The target is the luciferase-like monooxygenase of Legionella drozanskii.

Target sequence: MVTPPLTGLSDLVDKLDIYREEFIPNEVNNKSQIALSLPLFVANDQCEAEINGDNYLSEYIRVWADAADSWNNSSSTNYPGYTGMSYALRQNTPQNMRNTNQAVIGTPDFVAKKISEIAAVTKVDQILWQIDFGGQKLKSMMNSLSLFINEVLPKIKM

Starting minibinder: MIRLSDDDVLEFDDDESFVLRWVNDDGTRVSLFFNPPFNPKLDVTYADFKKVLPDYRLILVKAI

The two are predicted to dock like this:
Amino acid sequence: MVTPPLTGLSDLVDKLDIYREEFIPNEVNNKSQIALSLPLFVANDQCEAEINGDNYLSEYIRVWADAADSWNNSSSTNYPGYTGMSYALRQNTPQNMRNTNQAVIGTPDFVAKKISEIAAVTKVDQILWQIDFGGQKLKSMMNSLSLFINEVLPKIKM
Amino acid sequence: MIRLSDDDVLEFDDDESFVLRWVNDDGTRVSLFFNPPFNPKLDVTYADFKKVLPDYRLILVKAI
């Protein structure tokens, strides 16, 4: 299962616990497998990271909210929660996403601490880092990835 | 596992999401997710990634 970061970390943990409880093992898959997708942006200055990261997250929120509008227009079945999802997404802010672990934005030290916290709390099998959000140019994305590889990963236990 | 040469170009199709998984000799894993609606004009190559993570091998390319 791949889950996007549409809610705060506490609500996500509750949903993951339900999924694990309802998972039915079979001969091919004897345990549940969960991947968490999170937007990631790393810069060496905290103000730069937050300013640029928040601009990119605003577009991330818009893309998800637009997708939810499309689902609401065409969905009539087993997803009754979609009716309010676009509204809830449009009320979200980049600052709230950073503060509630729906995105990981910051300096290498800050990002390393956030990743360790998210991994410990969610106990997901893997984290899928989304680095291309917000209309970032190739150079911006690659600079952020370089900091992640060289400055963040050495500071965390995976 | 999909093996790529250094000359291979990784382009994201407009209607496909990708997971790229990289691993180094120490066993450190990096999984990257690309979803075209979030950056539909991004064009990135295998060589672009190798500049940033030269000590990593690509061990998974998966459309999802």

All structures and changes in binding described here come from computation, and none has been checked by experiment.

## Mutant 1: N35D

Binder loop residue N35 only grazes target Q130 and D132. Does N35D sacrifice predicted binding strength?

No, strength is roughly preserved. The aspartate brushes target W64 and Q130, so this position probably contributes little either way. The starting sequence remains the working design.

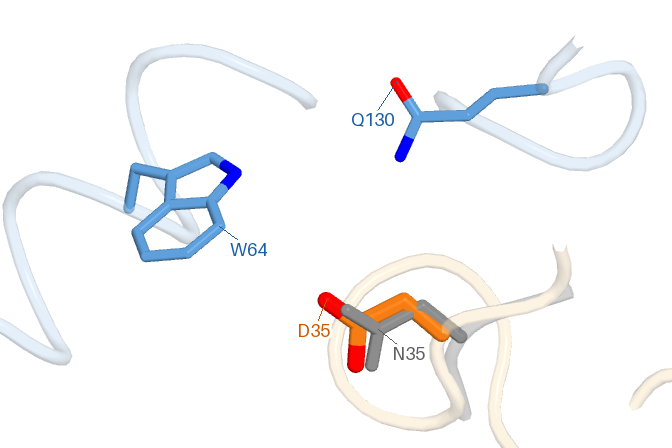
N35D beside target W64 and Q130, with the old side chain gray, the new one orange and target residues blue. Only one of the repeated predictions is pictured each time, with dashes for its possible hydrogen bonds; the text counts only contacts that most of the models share.

## Mutant 2: W22Y+F33Y+F38Q+V44E

In the binder, W22 has no steady target contact. Strand residue F33 rests on target L128 and Q130 and pairs its backbone with W129. Loop residue F38 meets target Y60, V63, W64 and F133, while V44 meets L138, M141 and M142. Judge this mutant: does predicted binding drop?

Yes, steeply, and no reliable bound structure emerges. V44E may be costly because it brings charge to a hydrophobic patch, but the four effects cannot be separated.

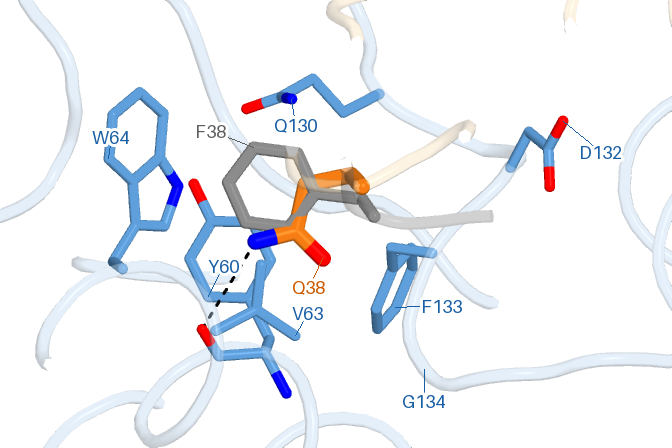
F38Q with target Y60, V63, W64 and F133.

## Mutant 3: F33N+P37Y+N39K+V52E

Besides F33, this changes binder P37, which grazes target V63; N39, which hydrogen-bonds to the backbone of target D132 and Q136; and helix residue V52, which lies against target M142, L145 and S146. Can it out-bind the working design?

No, it is predicted to fall far short, and its placement is uncertain. Shrinking F33 and charging V52 could both remove nonpolar contact, though neither is isolated here.

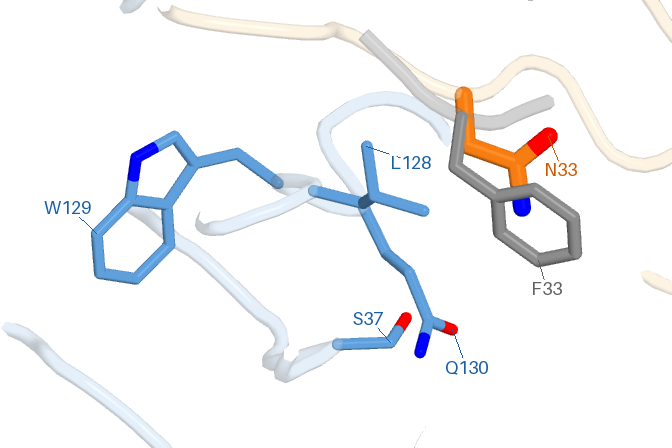
F33N with target S37, L128, W129 and Q130.

## Mutant 4: S31W

Binder strand residue S31 sits against target L128 and forms a backbone hydrogen bond with W129. Would you expect S31W to destabilise the complex?

Yes, it is likely much less stable. Tryptophan adds contacts and hydrogen bonds with target Q126 and I127, and binder N35 gains a bond to target D132. However, binder R21 loses target Q126, and binder L32 loses target I131. The bulky ring may displace its neighbours.

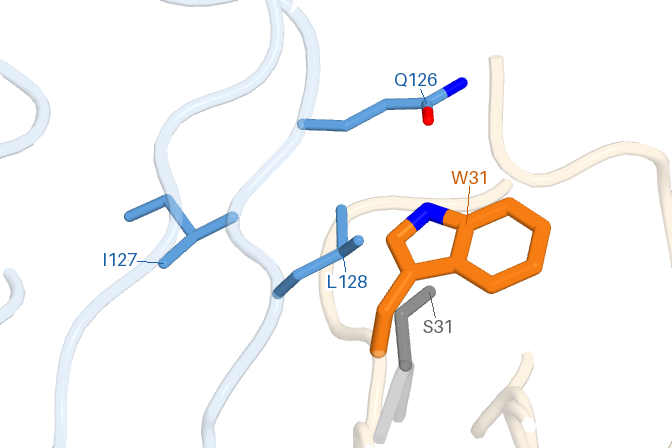
S31W with target Q126, I127 and L128.

## Mutant 5: V30A+F34Y+N35D+V52F

On the binder's pairing strand, V30 touches target F148 and I149, and F34 touches I131 and D132. N35 barely reaches the target, while V52 lies on its M142–S146 helical stretch. After these mutations, does predicted binding go down?

Yes, a long way, with no dependable docking. N35D was neutral alone, so suspicion falls on the other three, which resize side chains at hydrophobic contacts.

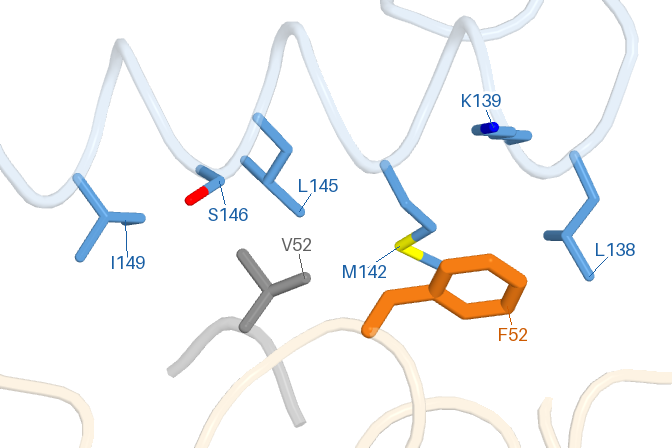
V52F overlaid on the working design's pose, near target M142, L145 and S146.

## Mutant 6: L32A

Binder strand residue L32 nestles against target I131 and L145. Does L32A sacrifice predicted binding strength?

Yes, strength is clearly sacrificed. Alanine only skims target W129 and I131, and is probably too short to fill the hydrophobic space that leucine occupies.

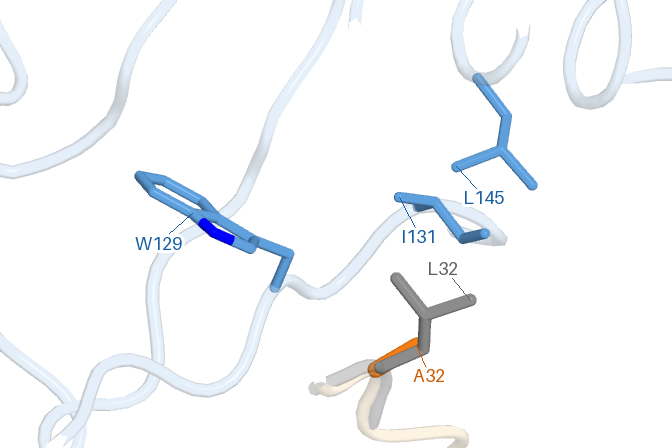
L32A with target W129, I131 and L145.

## Mutant 7: R21V

From a neighbouring strand, binder R21 hydrogen-bonds to target Q126. Judge R21V: does modelled binding drop?

No, it holds about steady, although valine makes no lasting target contact. The bond seems dispensable, perhaps because water can satisfy the same polar groups. The working design keeps R21.

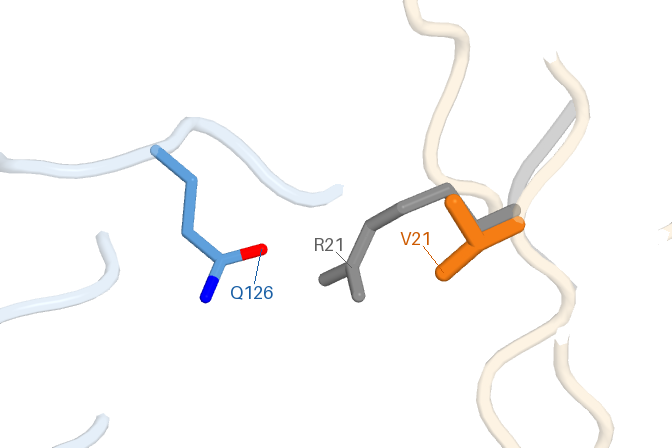
R21V beside target Q126.

## Mutant 8: N39G

Binder loop residue N39 bonds to the backbone of target D132 and Q136 and leans on D132 and G135. Can N39G out-bind the working design?

No, the prediction puts it far behind, without a trustworthy pose. Glycine offers no side chain to replace those contacts, and its flexibility may loosen the loop.

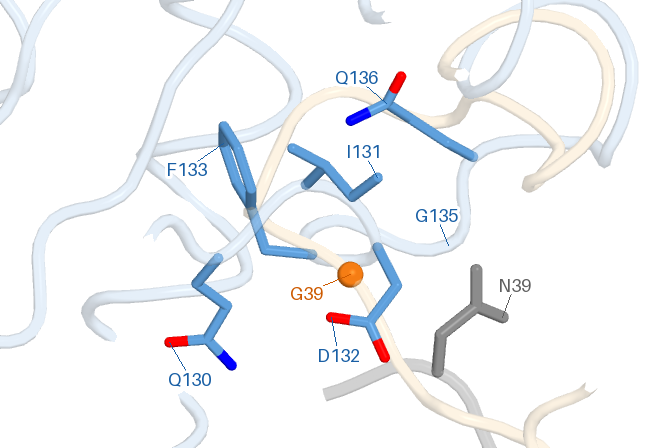
N39G overlaid on the working design's pose, near target D132, G135 and Q136.

## Mutant 9: S31L+N39H+D48V+V52H

Binder S31 adjoins target L128 and W129, and N39 holds the target's D132–Q136 loop. On the binder helix, D48 grazes target L138 and M142, while V52 meets M142, L145 and S146. Would you expect this mutant to destabilise the complex?

Yes, it is likely destabilised severely, and no binding mode is clear. Extra bulk at binder position 31 would echo S31W, but any of the four could contribute.

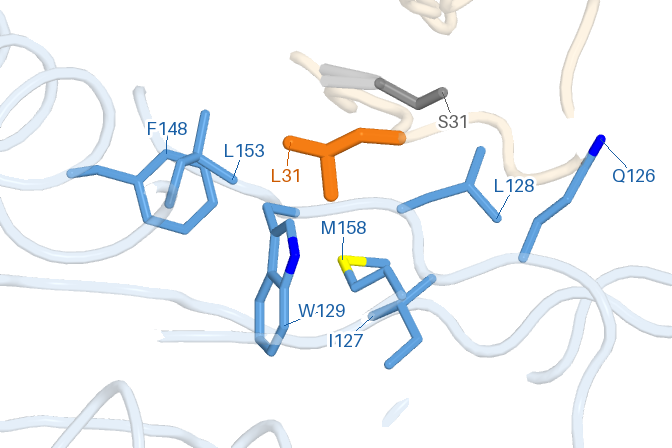
S31L with target Q126, I127, L128 and W129.

## Mutant 10: L32F+F34R+L42M+L53I

Binder L32 and F34 share target I131, also reaching L145 and D132 respectively. In the binder's loops, L42 touches target D132, L138 and M141, and L53 touches I149. With these replaced, does predicted binding go down?

Yes, sharply, and the binder cannot be placed with confidence. Arginine beside target I131, or crowding from the new phenylalanine, might be responsible.

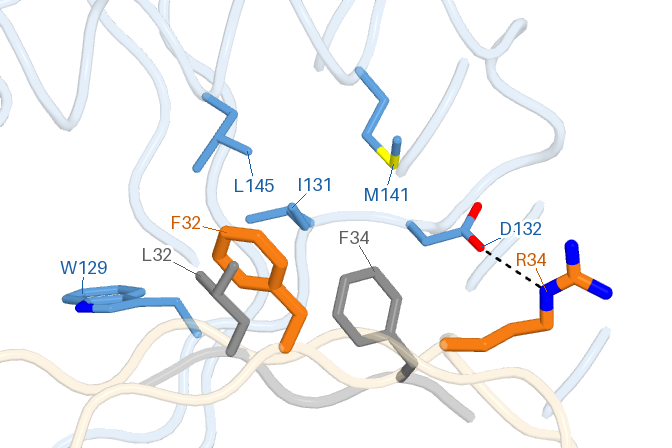
L32F and F34R with target W129, I131, D132, M141 and L145.

## Mutant 11: N39Y

Binder N39 uses its amide to grip the backbone of target D132 and Q136. Does N39Y sacrifice predicted binding strength?

No, it is about preserved. Tyrosine settles against target Y60 and F133 instead, while binder V44 loses target M141. Aromatic contact plausibly compensates for the missing hydrogen bonds, as glycine could not. The working design retains N39.

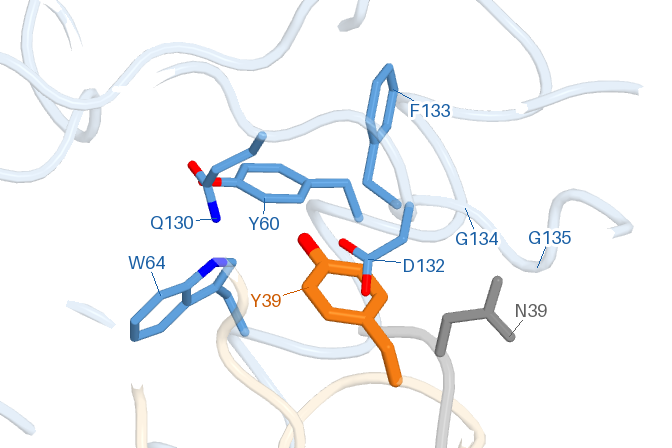
N39Y with target Y60, D132, F133 and G135.

## Mutant 12: V30A+F33P+F34M+F38M

Binder V30, F33 and F34 line the pairing strand, touching target F148/I149, L128/W129/Q130 and I131/D132 respectively. Binder F38 lies among target Y60, V63, W64 and F133. Judge this mutant: does predicted binding drop?

Yes, heavily, leaving no convincing complex. Proline lacks a backbone NH and could disrupt pairing with target W129, although it is not tested alone.

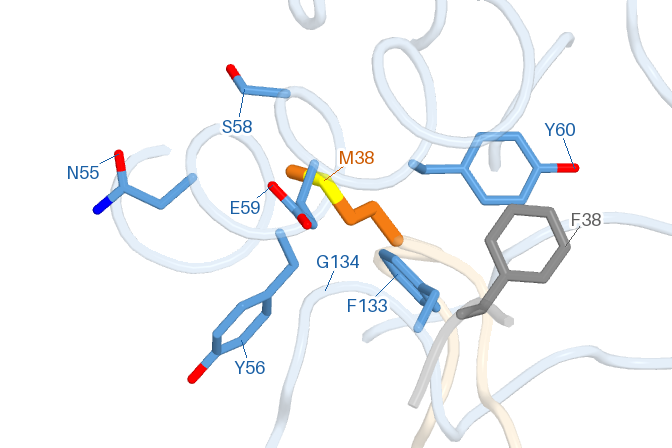
F38M overlaid on the working design's pose, near target Y60, F133 and G134.

## Mutant 13: L32A+L42A+F49R+L53M

Binder L32, L42, F49 and L53 together cover target I131 and the helix face bearing L138, M141, M142, L145 and I149. Can this mutant out-bind the working design?

No, it is computed to fall well short by a large margin, with its position unresolved. L32A already hurts alone. Trimming L42 and charging F49 probably weaken the hydrophobic cover further.

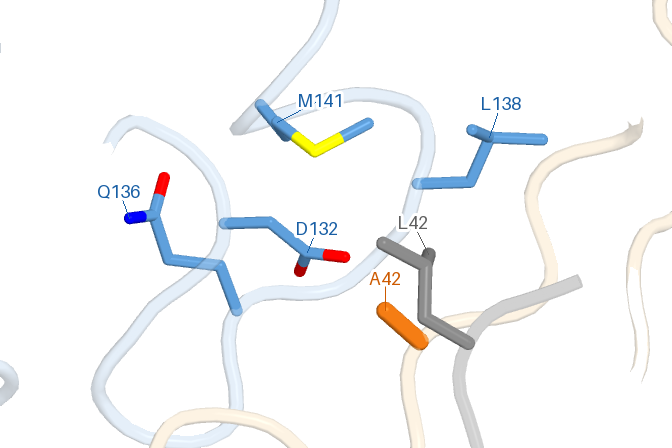
L42A with target D132, Q136, L138 and M141.

## Mutant 14: F33G

Binder F33 lays its ring on target L128 and Q130 while its backbone bonds to W129. Would you expect F33G to destabilise the complex?

Yes, it is likely to be plainly less stable. The backbone bond survives, but the side-chain contacts vanish. Binder N39 also loses target Q136, and binder V44 loses target M141. Strand pairing apparently needs a side chain's support here.

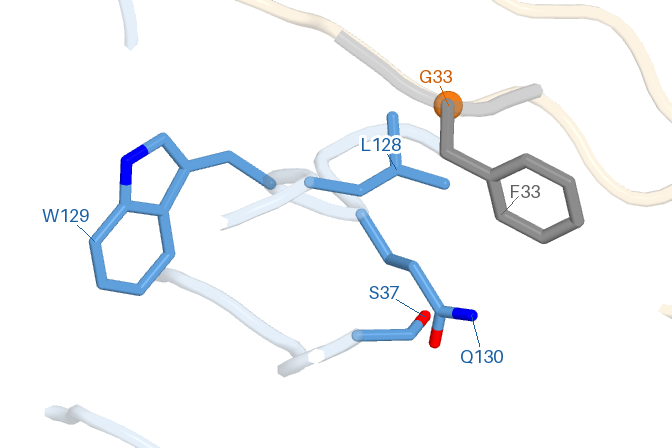
F33G with target S37, L128, W129 and Q130.

## Mutant 15: F33Y

F33Y adds a hydroxyl to the binder ring that covers target L128 and Q130. After this mutation, does predicted binding go down?

No, it clearly goes up, and this becomes the working design. Tyrosine keeps the same partners, including the backbone bond to target W129, so its contacts do not explain the gain. The result suggests that F33Y was not the problem in mutant 2.

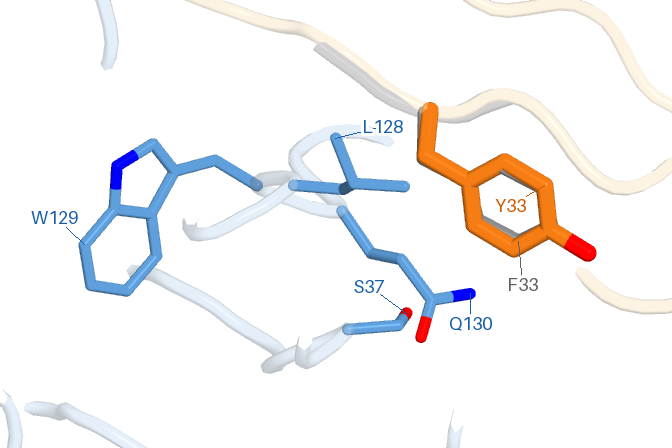
F33Y with target S37, L128, W129 and Q130.

## Mutant 16: D48A

Binder helix residue D48 has only glancing contact with target L138 and M142. Does D48A sacrifice predicted binding strength?

Yes, a great deal. Alanine still grazes target M142, but binder V30 loses target F148, and binder F38 loses target F133 and its backbone bond to G134. The local contacts cannot account for this; the aspartate may help hold the binder in shape.

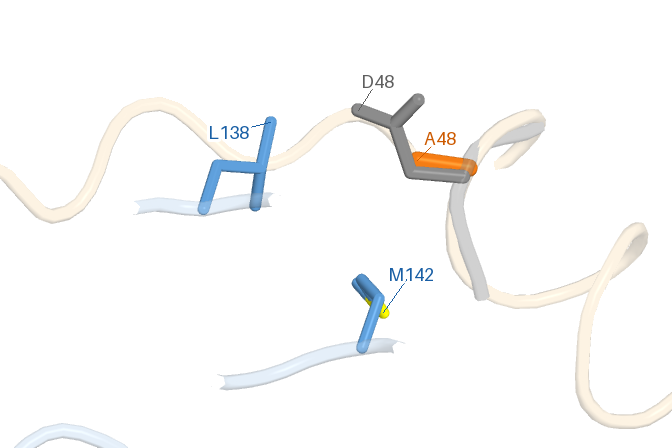
D48A with target L138 and M142.

## Mutant 17: L53S

In the working design, loop residue L53 rests on target L145 and I149. Judge L53S: does predicted binding drop?

Yes, greatly. Serine scarcely reaches target I149. Binder W22 now meets target L145 and I149, and binder L42 meets target L138, but binder F38 loses its backbone bond to target G135. A small polar residue probably leaves a gap that this rearrangement fills poorly.

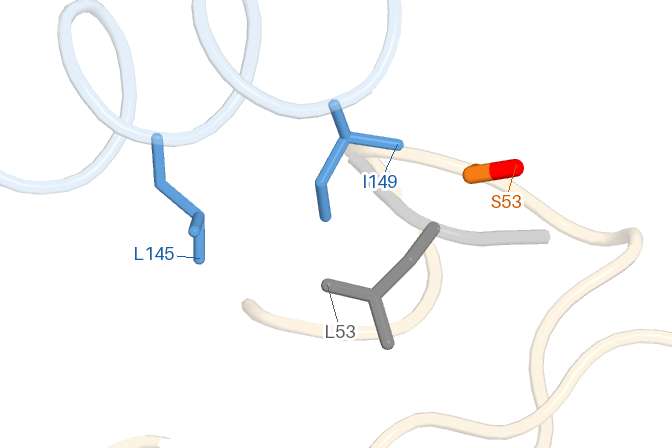
L53S with target L145 and I149.

## Mutant 18: T28R+Y33L+P37M+F38Q

Binder T28 and P37 only skim target L153 and V63 respectively. Binder Y33 covers target L128 and Q130 and pairs with W129. Binder F38 touches target Y60, V63, W64 and F133, with backbone bonds to G134 and G135. Can this mutant out-bind the working design?

Yes, it is clearly predicted to, and all four mutations are kept. R28 lies along target L153 and M158 and hydrogen-bonds to the backbone of L153, I156 and M158. L33 keeps target W129 and Q130 but gives up L128. M37 takes over target W64, while Q38 bonds to the backbone of target Y60 and G134 and retains V63, F133 and G135.

Elsewhere, binder F34 gains target M141, while binder V30 and L42 lose target F148 and D132 respectively. The new polar anchors may outweigh the losses, but no single mutation can be credited.

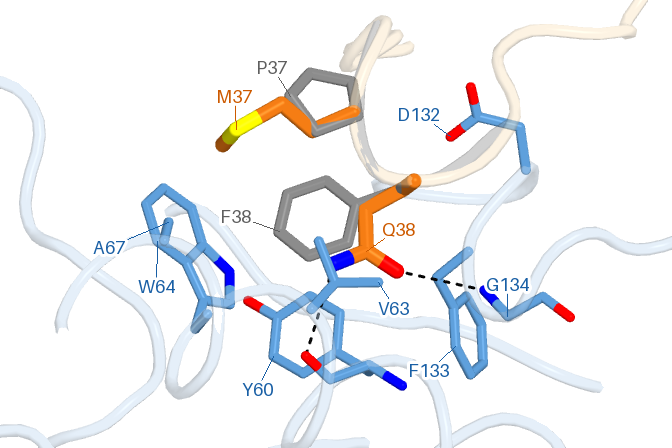
F38Q and P37M with target Y60, V63, W64, F133 and G134.

## What the target favors

Mutant 18 is the best design overall, with a confidently modelled interface and far better predicted binding than the start. Its net changes are T28R+F33L+P37M+F38Q.

Final sequence: MIRLSDDDVLEFDDDESFVLRWVNDDGRRVSLLFNPMQNPKLDVTYADFKKVLPDYRLILVKAI

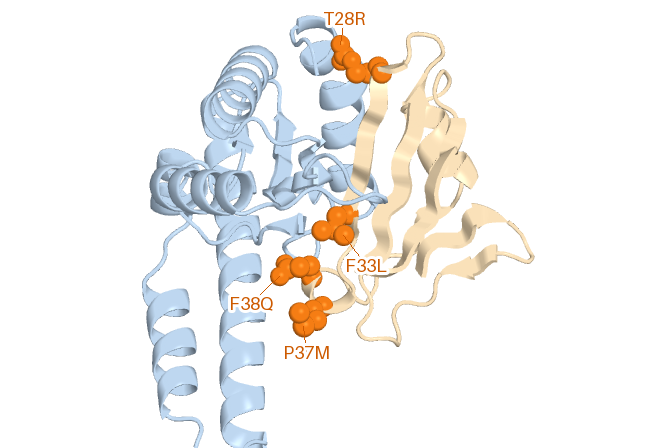
The final complex, with the target pale blue, the binder pale orange and side chains that differ from the start as orange spheres.

The predictions favor a binder strand paired with target W129, with a small residue at binder position 31 and a substantial one at 33: tyrosine, or leucine in the final combination. They favor hydrophobic cover over target I131 and the L138–I149 helix face. Single mutants support leucine at binder positions 32 and 53, while V30, F34, L42, V44, F49 and V52 are supported only by their contacts and by combined mutations.

Around this core, the best design has binder R28 and Q38 bonding to target backbone, and M37 against target W64. Binder position 39 accepts asparagine or tyrosine, D48 is worth keeping despite its slight contact, and positions 21 and 35 tolerate the changes tried.

The predictions argue against glycine at binder positions 33 and 39, tryptophan at 31, alanine at 48 and small replacements at 32 or 53. Less certainly, they also discourage proline in the pairing strand and charged side chains against the target's hydrophobic helix face.